# Mutating a minibinder against a Copia-like N-terminal domain protein

The target is a retrotransposon Copia-like N-terminal domain-containing protein from Mesangiospermae.

Target sequence: MSLPPSSNTSSPTTKNVTPPSKTTPSLLVISNITSLIPIKLSSNNYLLWQSLFEPILRGHKLMQLLDGTIPALVPVTSPWYEKDQLLLSWINATLSESILPYIVGISSAKKAWDLLQQRYASVTPTYVISLK

Starting binder: SSEENRALIERLRREGFLTAEDADRLLDLAAEDDDPEQVRALLEALPRQREAAKEYGYPEETQEHSRRDLSKALIATLRGRRDERRRREAAQ

Modelled complex:
Amino acid sequence: MSLPPSSNTSSPTTKNVTPPSKTTPSLLVISNITSLIPIKLSSNNYLLWQSLFEPILRGHKLMQLLDGTIPALVPVTSPWYEKDQLLLSWINATLSESILPYIVGISSAKKAWDLLQQRYASVTPTYVISLK
Amino acid sequence: SSEENRALIERLRREGFLTAEDADRLLDLAAEDDDPEQVRALLEALPRQREAAKEYGYPEETQEHSRRDLSKALIATLRGRRDERRRREAAQ
């Protein structure tokens, strides 16, 4: 029997009763991403969708997941894993239903982001925004 | 509620979210847009982004840059919606 690091809930006092927002002090406390990104990505609004995401990415220090600093597949042992999966969930929550099939099975925020940029930024011609 | 959107744009201008030039452009575009609820949701993103920045302590330079980028993207998006609608109407 392995003594799993799952006993690693050694700070379990933070996990009782508290809604998800309290048990994730190191995670972003955005209870509803769609209040900050009030659109669903479609073929015609990539620039707006990306522009709504950008201040969130910068302010919560998530740009490293998307700019190539962090490898695209983030292992569960990485200090970035929790943020990667959170960002991936925000990306998925802001996609229209017609787009969701293209990213089904993608388990990395960077892979999802890059695929969406590749697919939809070229439809919005001359002003693809660099994530620097 | 097109009238609510006009009032919101004017409030956003007074509160420093929009330059006068951008507010004037948005007033015209919002009045012509056929989805006032979507326009309202997008306009409300500006103050929500400021509240998030205050909550998380974003540097002011980052906040202003983000507001300018978002305002430009919003204007471009509403302009594109207008142009697409006008093309469709002209083709009929």

All structures and binding outcomes here are predicted by computation, not measured.

## Round 1: R48Q and A73E

The starting binder is our baseline. Its Arg48, in helix 3, packs against target Ser35, and its Ala73, in helix 4, against target Leu48. What happens to affinity when R48Q and A73E are introduced together?

Prediction: Affinity falls sharply, and no reliable pose emerges. A charged glutamate may sit poorly against leucine, but either mutation could be responsible.

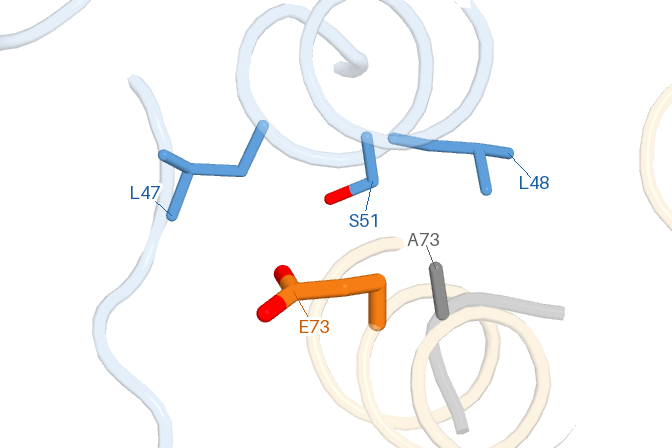
A73E beside target Leu47, Leu48 and Ser51, with the old side chain gray, the new one orange and target residues blue. The close-ups each come from a single predicted structure, whose polar contacts are dashed; the text goes by what most predictions agree on, which may be fewer bonds.

## Round 2: L70F

Binder Leu70, in helix 4, rests against target Leu52. Does L70F enhance binding?

Prediction: Yes, it enhances binding, and the variant becomes the baseline. Phe70 reaches both target Leu48 and Leu52, so the larger ring probably covers this hydrophobic patch better. Binder Gln38 and Leu74 also gain contacts with target Ile39 and Leu48, respectively, while binder Arg48 lets go of target Ser35 and binder Gln49 of target Pro55.

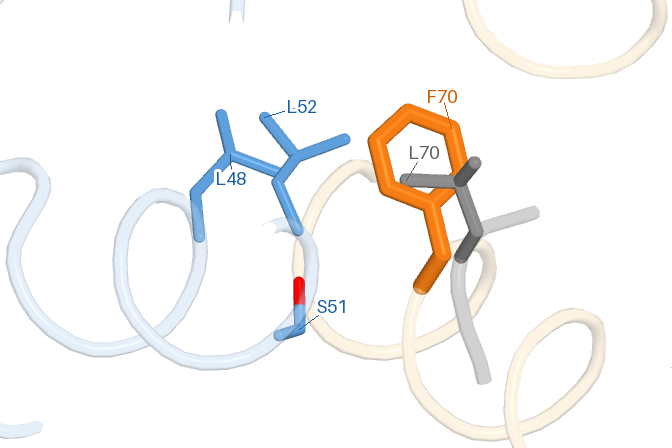
L70F with target Leu48, Ser51 and Leu52.

## Round 3: Y56F and F70Y

Binder Tyr56, in helix 3, touches target His60, while Phe70 covers target Leu48 and Leu52. With Y56F and F70Y, does the binder hold on as well as before?

Prediction: No, it holds on far less well, with no dependable pose. Burying a hydroxyl among leucines could be costly, though this pair cannot separate that from removing one at position 56.

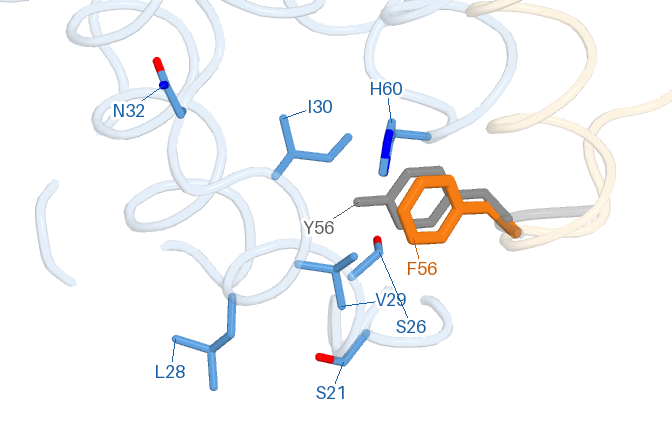
Y56F amid target residues including Val29, Ile30 and His60.

## Round 4: S66Q

Binder Ser66, in helix 4, lies against target Pro55. What does S66Q do to affinity?

Prediction: Affinity drops steeply, and the complex cannot be modelled with confidence. The longer glutamine may not fit where the two helices meet.

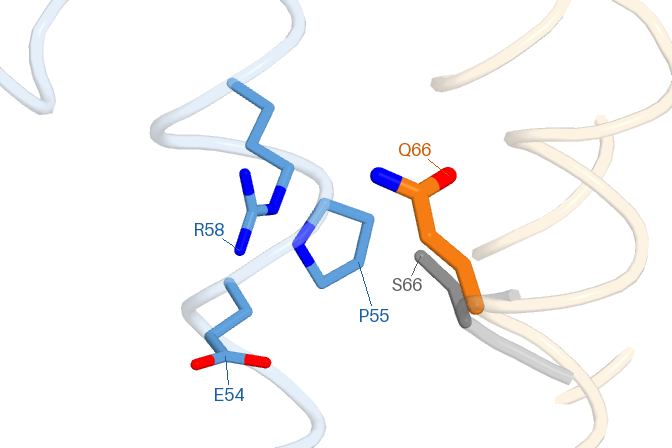
S66Q laid onto the earlier design's pose, near target Glu54, Pro55 and Arg58.

## Round 5: A73W

Binder Ala73 sets its methyl group against target Leu48. Does A73W improve binding?

Prediction: No, it greatly reduces binding and leaves no trustworthy pose. Tryptophan is hydrophobic like its surroundings, so its bulk is the likely problem.

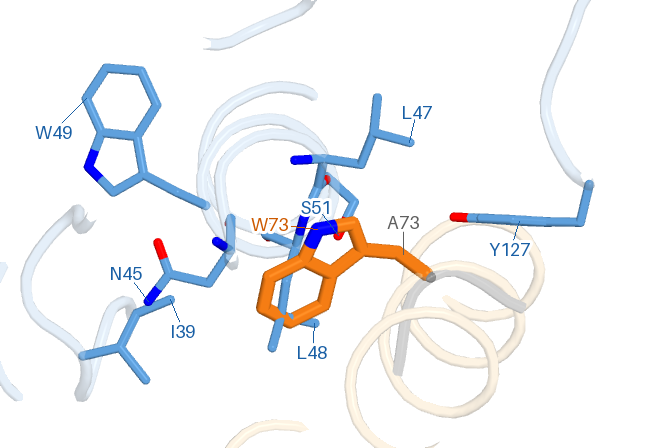
A73W laid onto the earlier design's pose, among target residues including Leu47, Leu48 and Ser51.

## Round 6: Y56N

The ring of binder Tyr56 leans on target His60. Does the Y56N variant keep its hold on the target?

Prediction: No, it holds on less well. Asn56 makes no lasting contact with the target, probably because it is too short and lacks a ring to pack with.

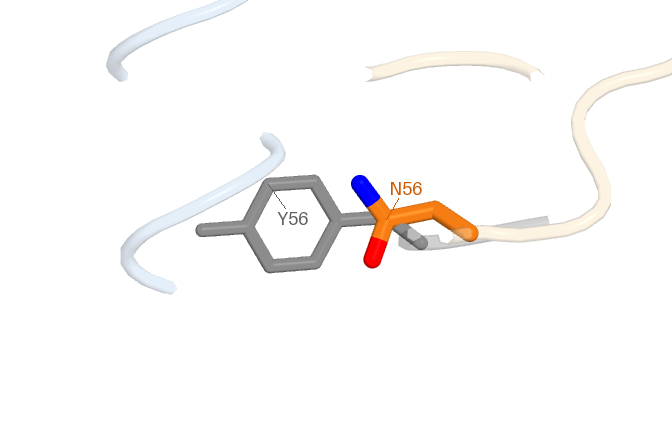
Y56N with the old binder laid onto the new pose, and no target residue close enough to draw.

## Round 7: Y56N and A76V

Binder Tyr56 contacts target His60, and Ala76, in helix 4, just grazes target Tyr127. How does affinity respond when Y56N is joined by A76V?

Prediction: Affinity falls. Val76 packs against target Tyr127, Val128 and Leu131, but Asn56 hardly reaches His60. Since Y56N alone is also unfavorable, the added hydrophobic contacts apparently cannot make up for it.

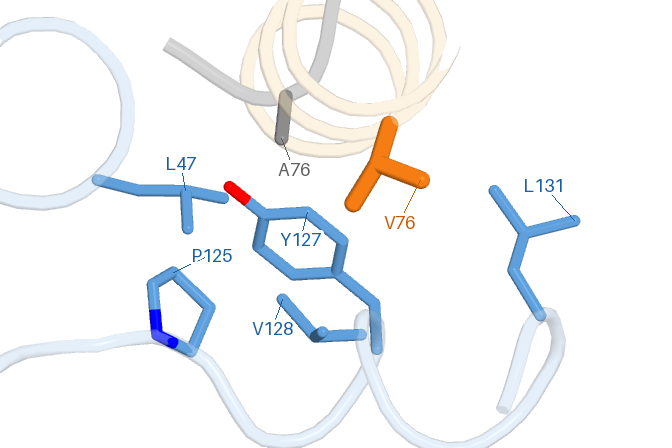
A76V near target residues including Tyr127, Val128 and Leu131.

## Round 8: Y56W and F70P

Binder Tyr56 meets target His60, and Phe70 lies on target Leu48 and Leu52. Do Y56W and F70P together enhance binding?

Prediction: No, they reduce binding severely, and the pose is uncertain. Proline lacks the backbone NH that a helix needs, making it a plausible cause, but the tryptophan's effect cannot be separated.

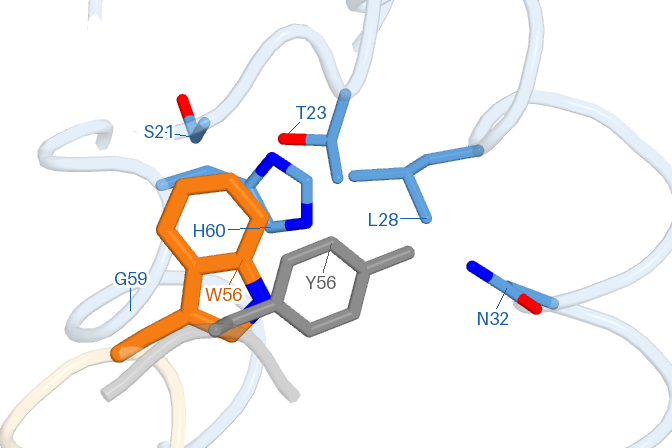
Y56W with target residues including Leu28, Gly59 and His60.

## Round 9: F70P

Binder Phe70 spans target Leu48 and Leu52. With F70P alone, does the binder hold on as well as the baseline?

Prediction: No, its hold is much weaker. Pro70 only brushes target Leu48 and Ser51, and the pose shifts. Binder Gln49 trades its hydrogen bond to the target Leu52 backbone for packing, and binder Tyr56 and Tyr58 lose their packing on target His60 and Gly59, respectively.

A salt bridge appears between binder Arg68 and target Glu54, but it seems poor compensation for a missing ring and a probably distorted helix. This mutation could explain round 8 by itself.

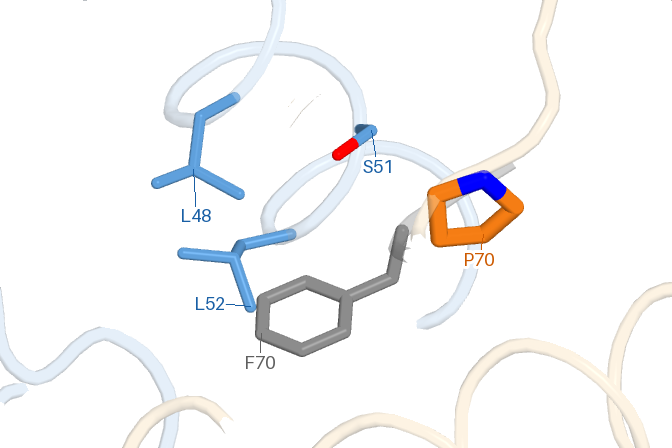
F70P beside target Leu48, Ser51 and Leu52.

## Round 10: T62I and A76L

In helix 4, binder Thr62 packs against target Arg58, while Ala76 skims target Tyr127. What happens to affinity with T62I and A76L?

Prediction: Affinity rises, and both mutations enter the baseline. Ile62 touches target Pro55 as well as Arg58, Leu76 reaches target Leu131, and binder Tyr56 gains target Val29. Extra hydrophobic surface at two sites plausibly helps, though neither mutation can claim the gain alone.

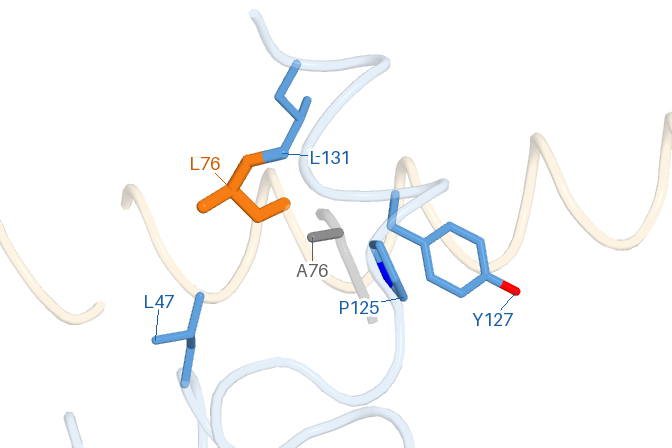
A76L with target Leu47, Pro125, Tyr127 and Leu131.

## Round 11: Y56F

In the new baseline, binder Tyr56 packs against target Ser26, Val29, Ile30 and His60, and hydrogen-bonds to the backbone of Val29 and Ile30. Does Y56F enhance binding?

Prediction: No, binding is essentially unaltered, so Tyr56 stays. Phe56 loses the hydrogen bonds but still packs on Val29, Ile30 and His60, suggesting that the ring matters more than the hydroxyl. That casts suspicion on F70Y in round 3, although the baseline then was different.

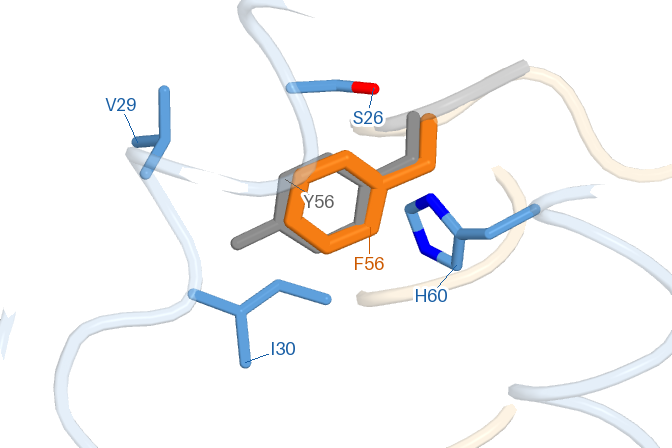
Y56F with target Ser26, Val29, Ile30 and His60.

## Round 12: Y56R and Y58S

Binder Tyr56 contacts target Ser26, Val29, Ile30 and His60. Binder Tyr58, in the loop after helix 3, packs on target Gly59 and His60 and hydrogen-bonds to the latter. Does the binder hold on as well with Y56R and Y58S?

Prediction: No, it holds on far less well. Arg56 packs only on Gly59 and His60, and Ser58 scarcely meets Gly59. Binder Ile62 also loses target Pro55 and Arg58. Removing both rings probably loosens this end of the interface.

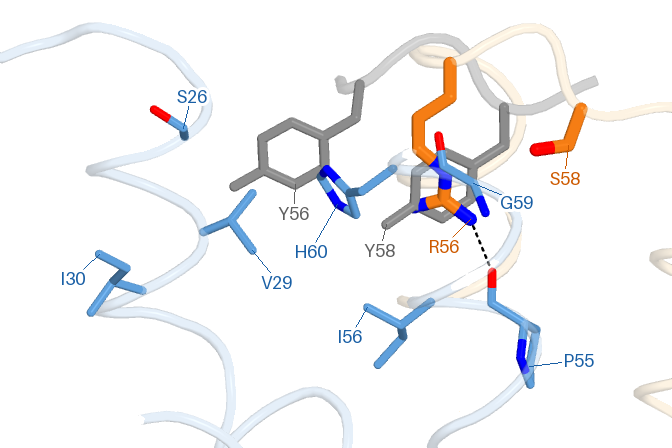
Y56R and Y58S near target residues including Val29, Ile30, Gly59 and His60.

## Round 13: Y58F and A73N

Binder Tyr58 sits against target Gly59 and His60, with a hydrogen bond to the histidine, and Ala73 nestles against target Leu47 and Leu48. How does affinity change with Y58F and A73N?

Prediction: Affinity falls a long way, and no credible pose is found. The lost hydroxyl may contribute, but asparagine is also the third larger residue at position 73 to appear in a much poorer variant, which suggests a tight space.

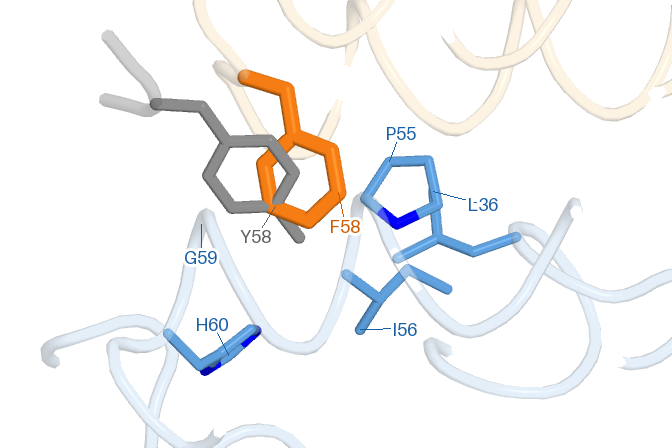
Y58F near target residues including Pro55, Gly59 and His60.

## Round 14: Y58Q and G80V

Binder Tyr58 engages target Gly59 and His60, while Gly80, in helix 4, makes glancing contact with target Tyr127. Do Y58Q and G80V strengthen binding?

Prediction: No, they weaken it greatly. The pose shifts, leaving Gln58 against target Pro125 and Val80 at the edge of target Ser35. Binder Ile75 gains target Leu131, but contacts with target Pro38, Val29 and Pro55 are lost. The contacts do not reveal which mutation drives the move.

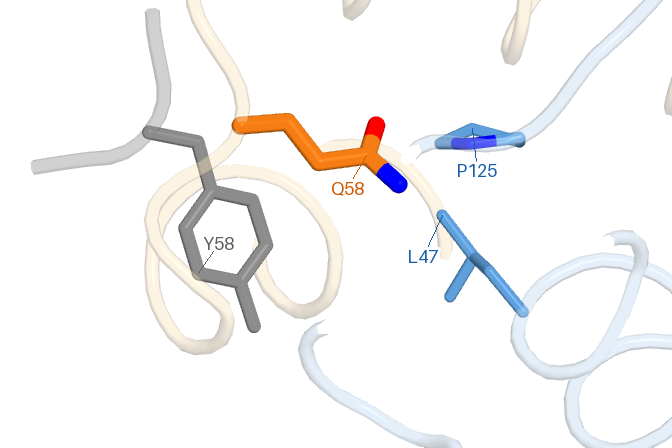
Y58Q near target Leu47 and Pro125, with the old binder laid onto the new pose.

## Round 15: I62V

Binder Ile62 packs against target Pro55 and Arg58. Does the I62V variant still hold on as well?

Prediction: Yes, about as well, and the baseline keeps Ile62. Val62 retains only Arg58, so the reach to Pro55 appears to add little.

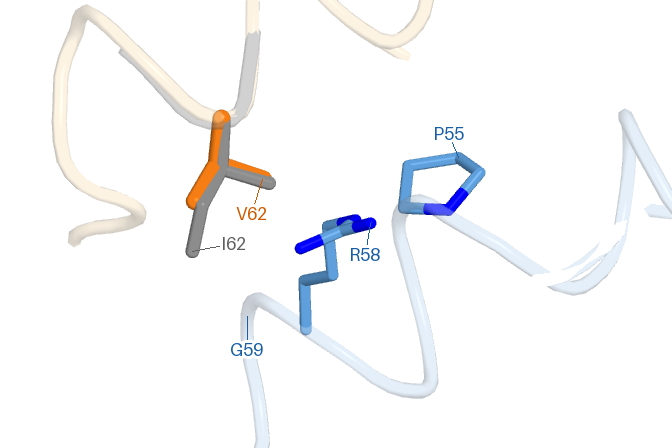
I62V with target Pro55, Arg58 and Gly59, the old binder laid onto the new pose.

## Round 16: A52Y

Binder Ala52, in helix 3, touches target Leu36. What happens to affinity when A52Y is introduced?

Prediction: Affinity rises greatly, and the variant becomes the baseline. Tyr52 packs against target Val29, Ile30, Leu36 and His60 and hydrogen-bonds to His60. Binder Gln49 gains packing on target Leu36 and Ile56, while binder Tyr58 gives up His60. The ring probably fills a hydrophobic space that alanine left open, with a polar partner available for its hydroxyl.

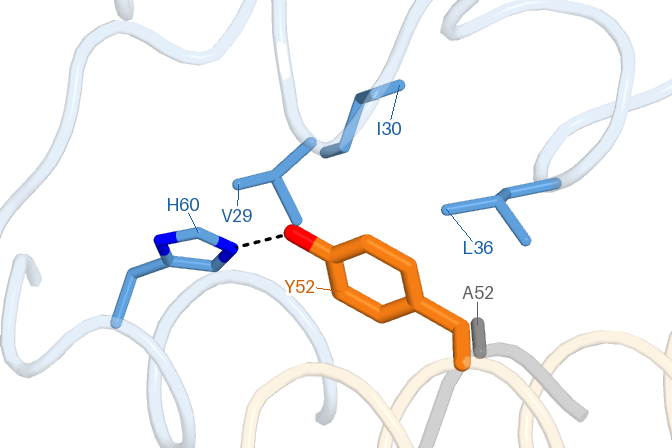
A52Y with target Val29, Ile30, Leu36 and His60.

## The resulting design

The best design carries A52Y, T62I, L70F and A76L. Its interface is modelled with confidence, and its predicted binding is far better than the starting binder's.

Final binder: SSEENRALIERLRREGFLTAEDADRLLDLAAEDDDPEQVRALLEALPRQREYAKEYGYPEEIQEHSRRDFSKALILTLRGRRDERRRREAAQ

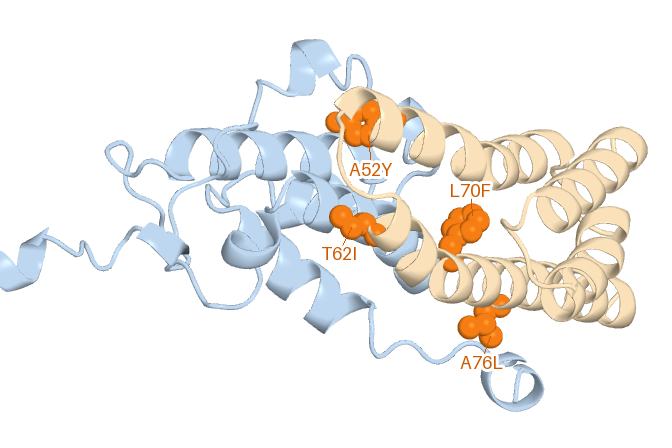
The whole final complex, with the target pale blue, the binder pale orange and side chains that differ from the start as orange spheres.

## What this target wants

The predictions favor aromatic rings at two sites: binder Tyr52 against target Val29, Ile30, Leu36 and His60, and binder Phe70 across target Leu48 and Leu52. Position 56 also prefers a ring, either tyrosine or phenylalanine. Isoleucine or valine suits position 62, by target Arg58, and leucine fits position 76, by the target's C-terminal helix, though the gain comes from changing both positions together.

Binder Gln49 adds hydrogen bonds to the target backbone, and Ala41, Leu42 and Ala45 cover target Pro38 and Ile39, but none of these was varied. Tyr58 is worth keeping, although it was only replaced alongside other mutations.

The predictions also favor small residues where the helices approach closely, at binder Ser66 and Ala73. They argue against enlarging either, against asparagine at position 56, and against proline, or probably a buried hydroxyl, at position 70.